Reading an antibody interface with a focal adhesion targeting domain

The binder covers a helical face of a protein containing a focal adhesion kinase targeting (FAT) domain, where charged and polar side chains sit among alanines and leucines. The binder is an antibody Fv. All structures and outcomes here are model predictions, untested by experiment.

Target: MLWDDIPEPEFPKKPQNPSQIEGTQKLLNKDLANLISKMRLAQQNSGTSLSSEFQRQMLTASHALAVDAKNLLDAVDQAKLQANLAKPCSE

Starting binder: VH: QVQLVQSGAELKKPGASVKLSCKASGYSFTDSTISWVKQATGQGLEWIGEIILLLDLTYYNEKFKGRATLTADKSTSTAYMELRSLRSEDSAVYFCARQDHLTDSAIWGTGTTVTVSS VL: DIQMTQSPSSLSASVGDRVTITCKASDHIRNRLAWYQQKPGQAPRLLISGASTLQTGVPSRFSGSGTGKDYTLTISSLQPEDFATYYCQQQAYDPYTFGGGTKVEIK

Predicted structure:
């Protein structure tokens, strides 16, 4: 059932997800830049009255990165599944 | 307050190059992503590319790759876009936009009109 | 490239009306969608990021919703200053494409 719902174009081409993997990697770079900036802000203010606010901002940035990392893993899993459906022998 | 001041209007002939500037005021320039967007007269918006200043990573819309070059001078808080081999289709207003990683805000510049005519 | 189909291309409405503008992406964009307002002769202004996050200084009559491929900007009670063109932009996969715009005219 699940296998039959996925149109399988050609084995050497897995075009359904290549932009999603590459796109998610680029989003991870943006998330990383944001997290680094928030980490530096939190470090600079660790002894100030703003410490808890900047820690909260850092946690929000970490969450965005984690979501995009999970989306990357899901995209890789989909590409791996499609490659296995097209694979004639074990690899 | 953070502002993006863009360079003045440009009149160019086909085949020439133009280098547009986008000067950020305020602080934390390196904690931002600067993107560039084209808007031809009476047309919609088209993303050209971006530079993630903290990581020195630059991404381009494939349509402009090879003709556009995005750079920045961190000492002057200024981003630049050079567009080479100009065509009449490049006549447009070009905006820079700054996504500030510290405040999670986005500010757009005033725009620069580029006119390419023979 | 992700195609962003924005509708309607224009609309006329009265002050006080509820206005709905939609954007449909050609592929899932995981809520990585921004809404902009642009008045003639001005730069775009960010209204909503992440499909539903209202930006500071934007009136609460603006809201965004949607997931997957289908996203909506709603103006709950149209005001005279809302005369503008509205654009969506997907920010999930470069090139970060814009919708074609919706011109909102006040009757």
């Amino acid at each position: 059932m699940l296998w039959d719902d996925i149109p399988e174009p050609e084995f050497p081409k897995k075009p359904q997800n290549p932009s999603q993997i590459e796109g998610t990697q680029k989003l991870l770079n943006k998330d990383l830049a944001n997290l680094i900036s928030k980490m530096r802000l939190a470090q600079q203010n660790s002894g100030t009255s703003l410490s808890s606010e900047f820690q909260r901002q850092m946690l929000t940035a970490s969450h965005a990165l984690a979501v995009d990392a999970k989306n990357l893993l899901d995209a890789v899993d989909q590409a791996k599944l499609q490659a296995n459906l097209a694979k004639p022998c074990s690899e | 307050q953070v502002q993006l001041v863009q360079s003045g209007a440009e009149l160019k002939k086909p085949g020439a190059s133009v280098k547009l500037s986008c000067k950020a005021s305020g602080y934390s320039f390196t904690d931002s992503t600067i993107s560039w967007v084209k808007q031809a007269t009476g047309q919609g918006l088209e993303w050209i590319g971006e530079i993630i200043l903290l990581l020195d990573l630059t991404y381009y819309n494939e349509k402009f790759k090879g003709r556009a070059t995005l750079t920045a001078d961190k000492s002057t808080s200024t981003a630049y876009m050079e567009l080479r081999s100009l065509r009449s289709e490049d006549s447009a207003v070009y905006f820079c936009a700054r996504q500030d990683h510290l405040t999670d805000s986005a500010i757009w510049g005033t725009g620069t009109t580029v006119t390419v005519s023979s | 490239d992700i195609q962003m189909t924005q509708s309607p291309s224009s609309l006329s409405a009265s002050v006080g009306d509820r206005v709905t503008i939609t954007c449909k992406a050609s592929d899932h964009i995981r809520n990585r969608l921004a809404w902009y307002q642009q008045k003639p002769g001005q730069a775009p202004r960010l209204l909503i990021s992440g499909a539903s996050t209202l930006q500071t200084g934007v009136p609460s009559r603006f809201s965004g919703s949607g997931t997957g491929k289908d996203y909506t900007l709603t103006i709950s009670s149209l005001q005279p200053e809302d005369f503008a063109t509205y654009y969506c932009q997907q920010q999930a996969y470069d090139p970060y494409t814009f919708g074609g715009g919706t011109k909102v005219e006040i009757k």

H: marks the binder's heavy chain and L: its light chain; unprefixed residues belong to the target. Numbering runs sequentially along each chain, without an antibody numbering scheme. Each design is compared with the parent sequence, the best so far, which changes only where stated.

Q: H:Y59 lies against K26 and hydrogen-bonds to N29, H:D104 pairs with K38, L:Y93 touches Q20 and G23, and L:D94 pairs with K26. Is predicted binding lower or higher after H:Y59A/H:D104E/L:Y93R/L:D94E?

A: Lower. No reliable pose emerges. Removing two aromatic rings and lengthening two acids could each contribute, but the effects cannot be separated.

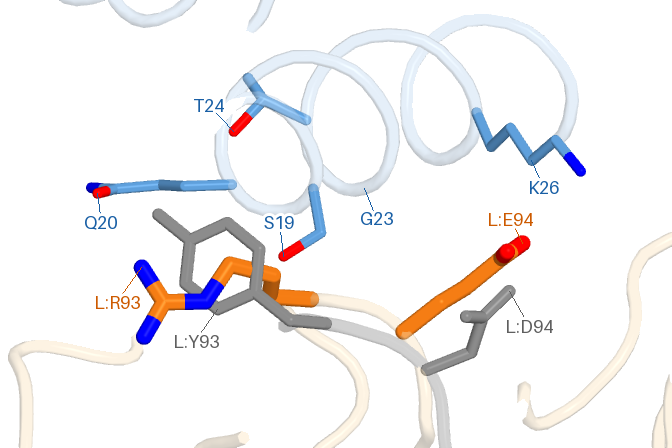
L:Y93R and L:D94E near S19, Q20, G23, T24 and K26, with old side chains gray, new ones orange and target residues blue. The close-ups each come from a single predicted structure, whose polar contacts are dashed; the description keeps to bonds found in a majority of the models.

Q: H:S28 and H:A106 make no steady contact, L:Q91 grazes L27, and L:D94 forms a salt bridge with K26. With H:S28T/H:A106L/L:Q91L/L:D94N, would the modelled binder hold on more firmly?

A: No, less firmly, and its placement is uncertain. Losing the charge beside K26 is one possible cause among the four mutations.

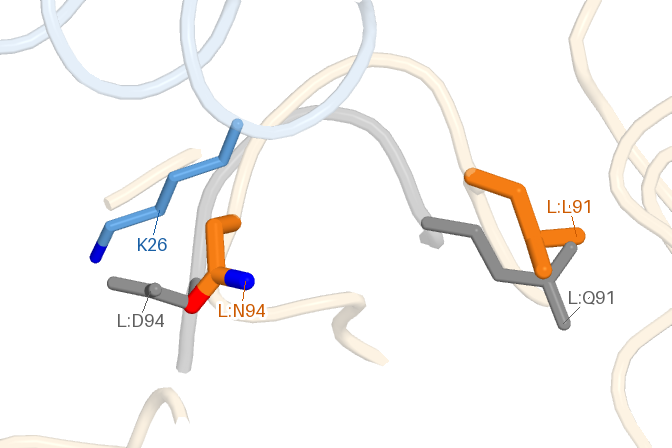
L:D94N and L:Q91L with K26.

Q: H:L54, in CDR-H2, rests on A33 and I36. What does H:L54E do to predicted affinity?

A: It leaves it essentially unchanged. Glutamate keeps A33, loses I36 and hydrogen-bonds to S37, apparently an even trade. The parent sequence stays.

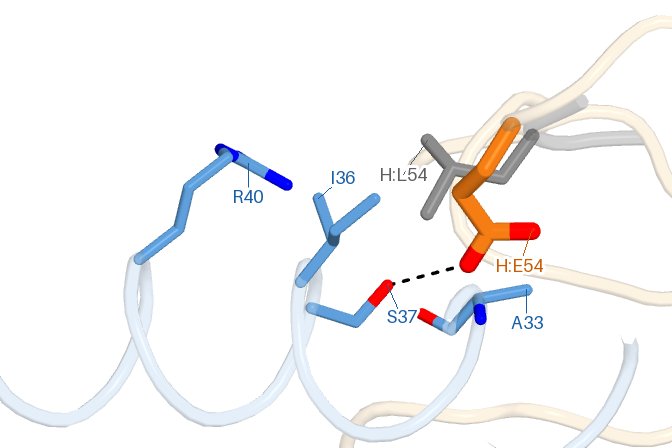
H:L54E with A33, I36, S37 and R40.

Q: H:D31, in CDR-H1, hydrogen-bonds to S37 and pairs with R40. Is computed binding lower or higher after H:D31V?

A: Lower, with no dependable pose. Valine can make neither polar interaction and is probably too short to compensate by packing.

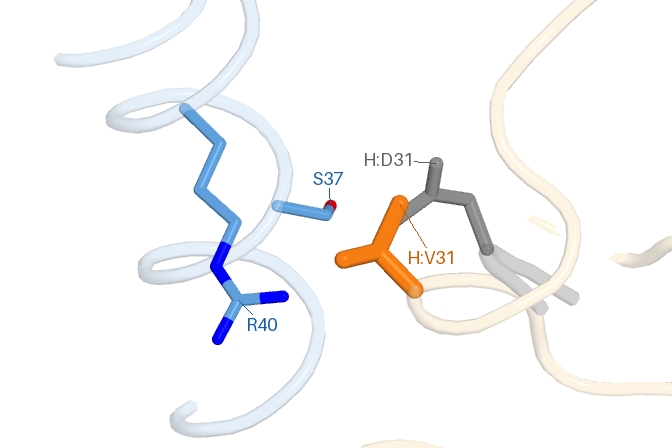
H:D31V with S37 and R40.

Q: H:E50, in CDR-H2, lies against K30 and forms a salt bridge with it. Would H:E50L give a firmer predicted hold?

A: Yes, firmer. Leucine makes no steady contact itself, but H:H101 gains packing and a hydrogen bond with S37, and the L:Q91 backbone bonds to K30. Perhaps the acid costs more to bury here than its bridge repays. H:E50L enters the parent sequence.

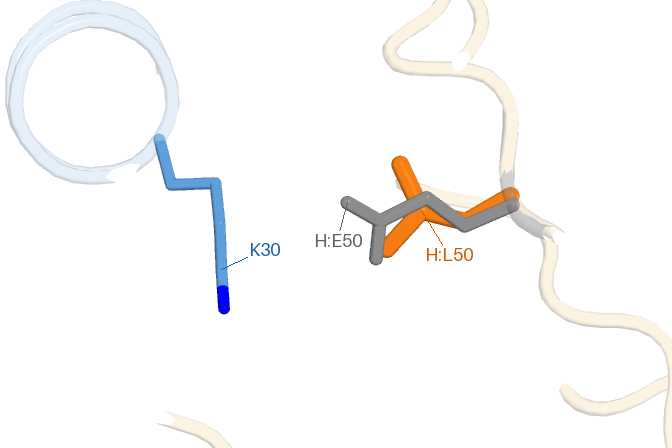
H:E50L with K30.

Q: H:L54 covers A33 and I36, H:L55 covers N29 and A33, L:D27 has no steady partner, and L:D94 pairs with K26. What does H:L54I/H:L55I/L:D27V/L:D94E do to expected affinity?

A: It lowers it sharply, leaving no credible pose. Even conservative swaps alter branching and reach, though no single mutation can be blamed.

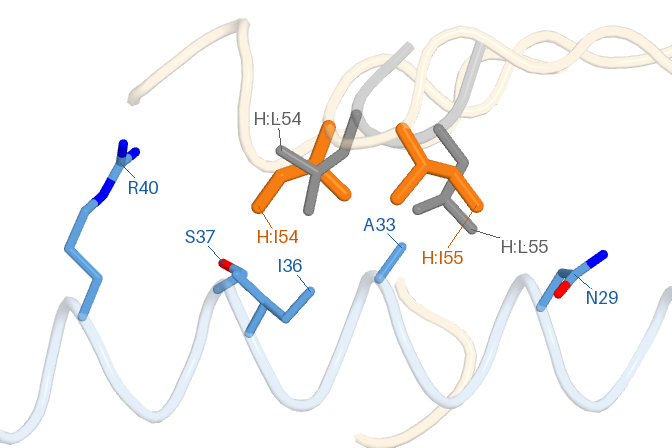
H:L54I and H:L55I with N29, A33, I36, S37 and R40.

Q: L:D94, in CDR-L3, both touches K26 and balances its charge. Is predicted binding lower or higher after L:D94L?

A: Much lower. The model cannot place the binder with confidence. In this parent, the mutation probably leaves K26 without an acidic partner.

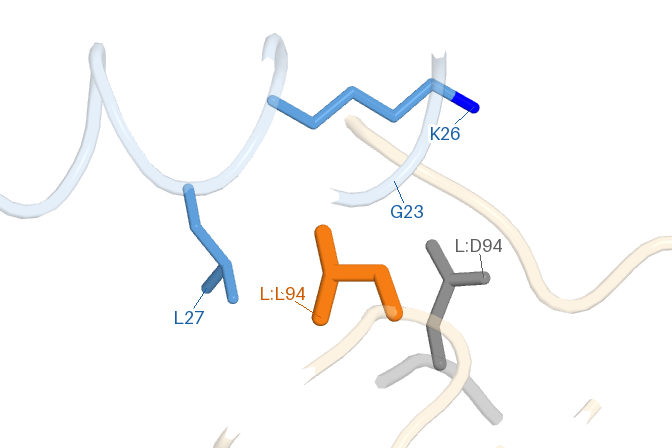
L:D94L with G23, K26 and L27.

Q: H:D31 engages S37 and R40, H:L54 covers A33 and I36, H:Y59 bonds to K26 and N29, and H:L102 meets S37 and K38. Would H:D31G/H:L54A/H:Y59W/H:L102F tighten the modelled hold?

A: No, it is far weaker, and the pose is unresolved. Two side chains shrink and two grow, which may spoil the fit along the helix.

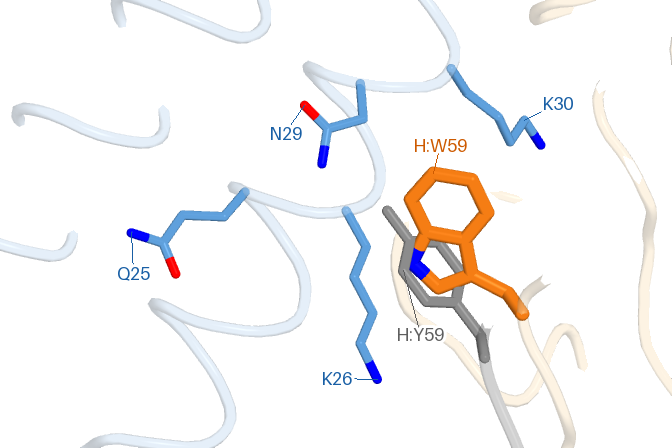
H:Y59W with Q25, K26, N29 and K30.

Q: H:H101, in CDR-H3, touches A33, N34 and S37, hydrogen-bonds to S37, and bonds through its backbone to K38. What does H:H101I do to computed affinity?

A: It lowers it. Isoleucine touches only L41, and H:D31 and H:L102 also lose interactions with S37. This spot seems to prefer a polar side chain.

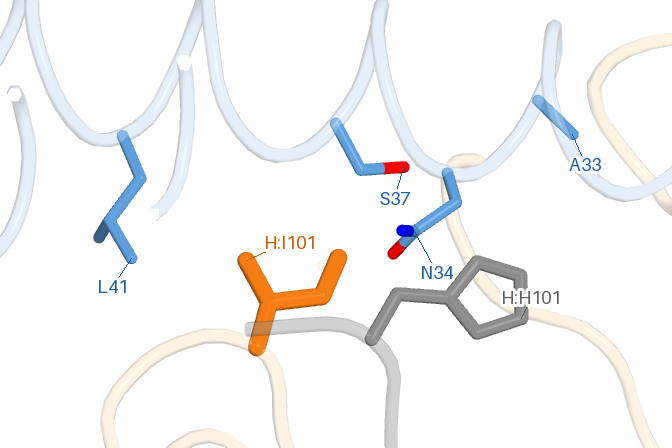
H:H101I with A33, N34, S37 and L41.

Q: H:D31 engages S37 and R40, and H:D104 pairs with K38. L:R30 pairs with D68 and touches N71, while L:R32 lies on L27 and pairs with the target's D31 and D68. Is predicted binding lower or higher after H:D31Y/H:D104E/L:R30I/L:R32H?

A: Neither; it is about the same, and the parent sequence stays. The pose shifts. Tyrosine spreads over I36, S37 and R40, histidine keeps L27 and hydrogen-bonds to D68, and the glutamate and isoleucine make only glancing contact. New packing may offset the lost salt bridges.

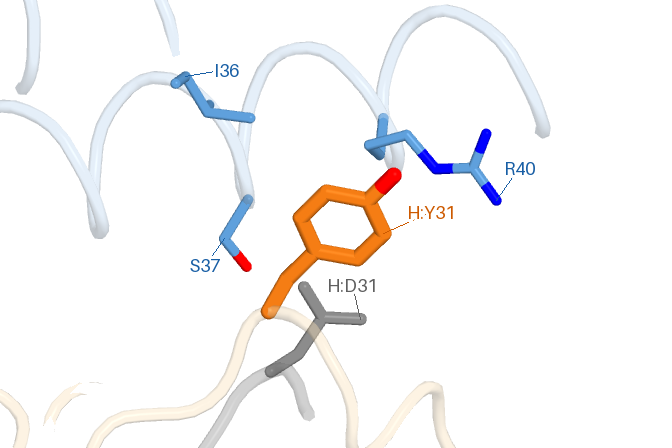
H:D31Y with I36, S37 and R40.

Q: H:H101 sits against A33, N34 and S37, bonding to S37 and K38. Would the modelled binder hold more firmly with H:H101D?

A: No, about as firmly as before, so it is not kept. In a shifted pose, aspartate pairs with K30 and H:D100 with K38, which plausibly compensates for lost contacts around S37.

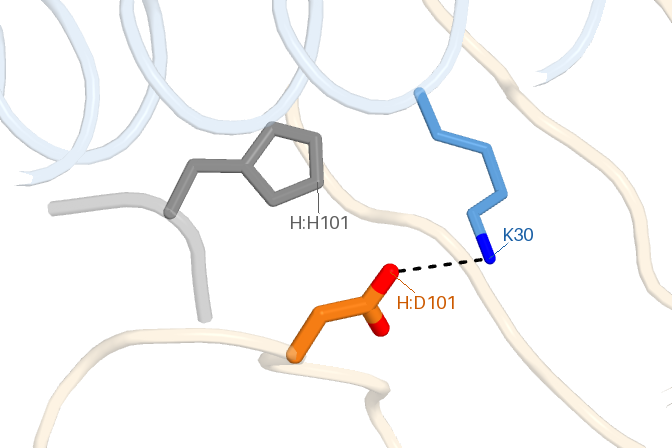
H:H101D with K30, the old binder laid onto the new pose.

Q: L:D94 lies against K26 in a salt bridge. What does L:D94N alone do to predicted affinity?

A: It lowers it greatly, and no trustworthy pose remains. Asparagine is close to aspartate in shape, suggesting that this parent depends on the charge.

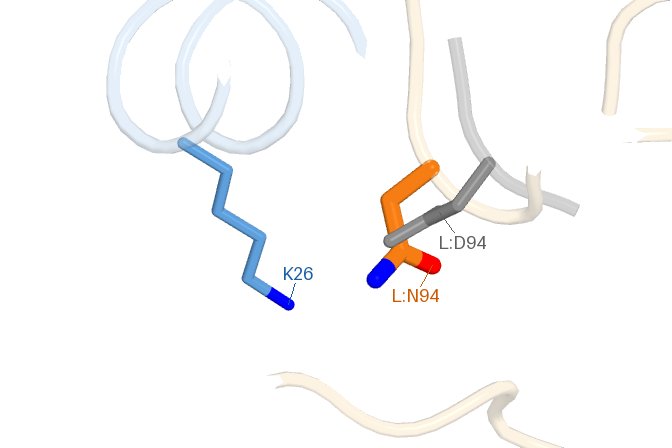
L:D94N with K26.

Q: H:L55, in CDR-H2, rests on N29 and A33. Is expected binding lower or higher after H:L55V?

A: Lower. Valine makes no steady contact, presumably because it is too short. L:R32 also loses its packing on L27, and L:Y96 its packing on K30.

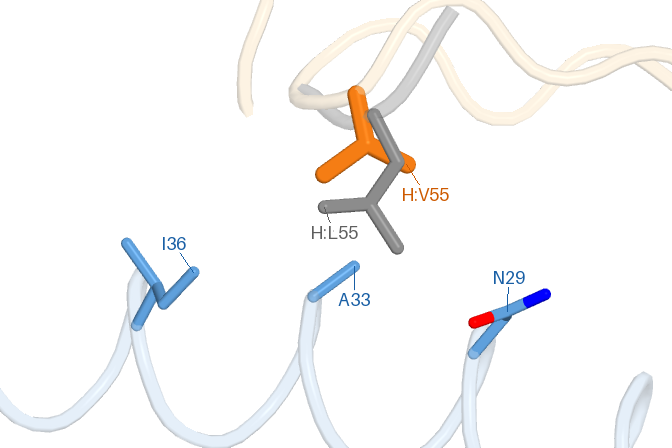
H:L55V with N29, A33 and I36.

Q: H:Q99 has no steady partner, H:H101 engages A33, N34, S37 and K38, L:A92 grazes L27, and L:Y93 touches G23. Would H:Q99E/H:H101N/L:A92N/L:Y93F give a firmer predicted hold?

A: Yes, firmer. H:E99 pairs with K30, H:N101 keeps N34 and the S37 hydrogen bond, L:N92 still only grazes L27, and L:F93 meets Q20. H:L50 now reaches K26. The new salt bridge may help, but the credit belongs to the set, and all four join the parent sequence.

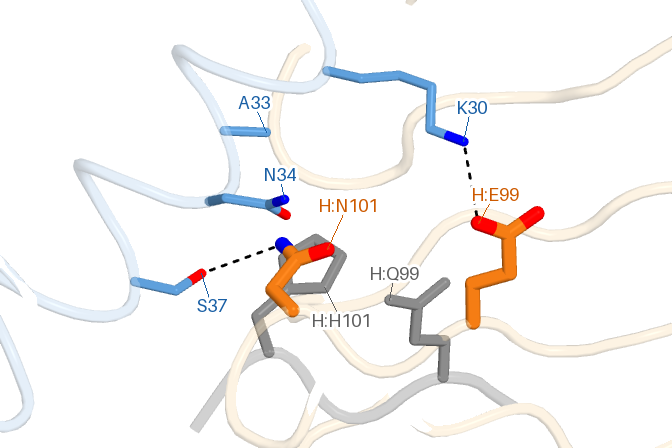
H:H101N and H:Q99E with K30, A33, N34 and S37.

Q: L:Y96, in CDR-L3, lies against K26 and hydrogen-bonds to it. What does L:Y96D do to modelled affinity?

A: It raises it. Aspartate forms a salt bridge with K26, probably suiting the lysine better than a neutral hydroxyl does. L:R30 also gains a hydrogen bond to N71 and a bridge to D74. The mutation is carried forward.

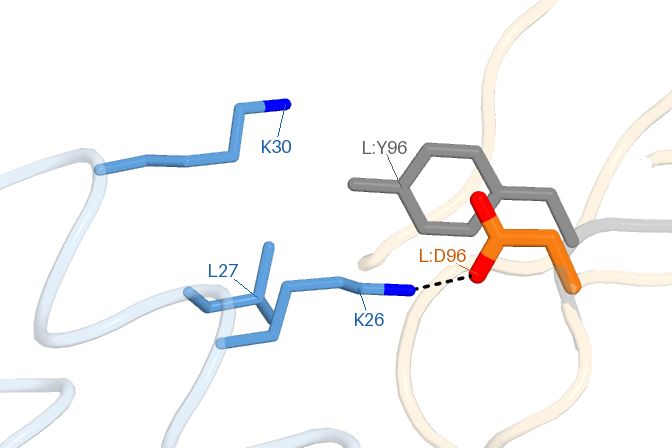
L:Y96D with K26, L27 and K30.

Q: L:D94 now pairs with K26, touches G23 and the like-charged E22, and shares a backbone hydrogen bond with S19. Is predicted binding lower or higher after L:D94L in this parent?

A: Higher. Leucine keeps the backbone bond and covers E22, G23 and K26, while L:Q91 gains a bond to K26 and L:N92 one to Q20. The likely reason for the reversal is that L:D96 now balances K26, so leucine can relieve repulsion from E22 at little cost. It joins the parent sequence.

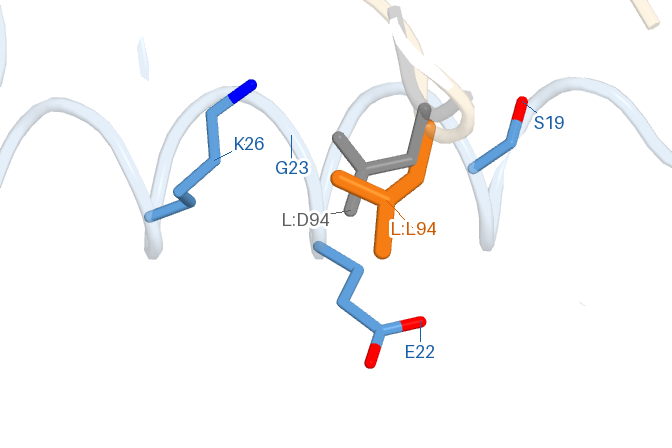
L:D94L with S19, E22, G23 and K26.

Q: H:L54 covers A33 and I36, L:R30 engages N71 and D74, the L:Q91 backbone bonds to K26, and L:D96 pairs with K26. Would H:L54V/L:R30N/L:Q91S/L:D96Y strengthen the computed hold?

A: No, it is far weaker. The pose shifts: valine keeps only A33, asparagine meets V67 and N71, serine grazes L27 and tyrosine settles on it. Leaving K26 without an acid is a plausible cause, though it is not isolated.

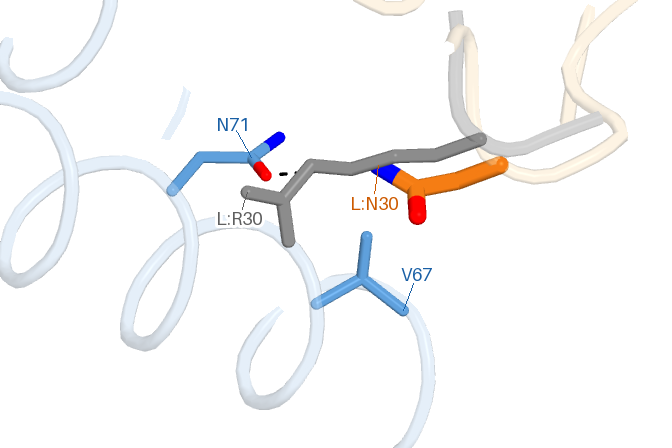
L:R30N with V67 and N71, the old binder laid onto the new pose.

The best design carries H:E50L/H:Q99E/H:H101N/L:A92N/L:Y93F/L:D94L/L:Y96D. It is predicted to bind far better than the starting binder, with a confidently modelled interface.

Final binder: VH: QVQLVQSGAELKKPGASVKLSCKASGYSFTDSTISWVKQATGQGLEWIGLIILLLDLTYYNEKFKGRATLTADKSTSTAYMELRSLRSEDSAVYFCAREDNLTDSAIWGTGTTVTVSS VL: DIQMTQSPSSLSASVGDRVTITCKASDHIRNRLAWYQQKPGQAPRLLISGASTLQTGVPSRFSGSGTGKDYTLTISSLQPEDFATYYCQQQNFLPDTFGGGTKVEIK

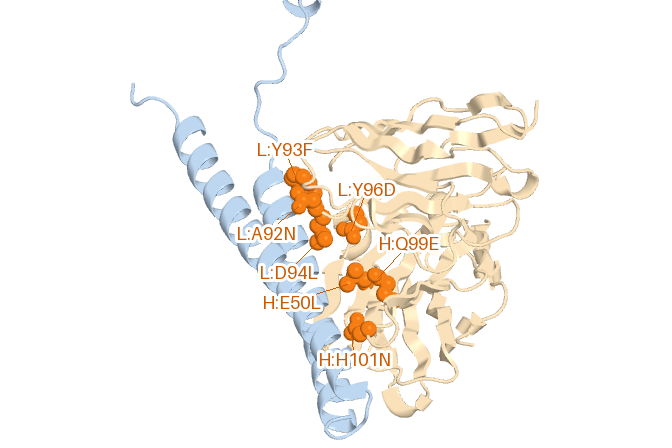
The whole final complex, with the target pale blue, the binder pale orange and side chains that differ from the start as orange spheres.

Above all, the predictions favor an acidic partner for K26. In the best design L:D96 supplies it, apparently freeing L:L94 to pack beside E22. K30 pairs with H:E99, while leucine fares better than glutamate at H:50. H:D104 meets K38, and L:R30 and L:R32 meet D74 and D68, although one design gives up the salt bridges of these three binder positions without a net predicted loss.

Along N29, A33 and I36, the models favor side chains with enough reach: leucine at H:55, leucine or glutamate at H:54, and the retained H:Y59 bonding to N29. Around S37 they favor a polar residue at H:101 and aspartate over valine at H:31. They argue against shortening H:L55, putting isoleucine at H:101, and removing the acid at L:94 before another is in place for K26.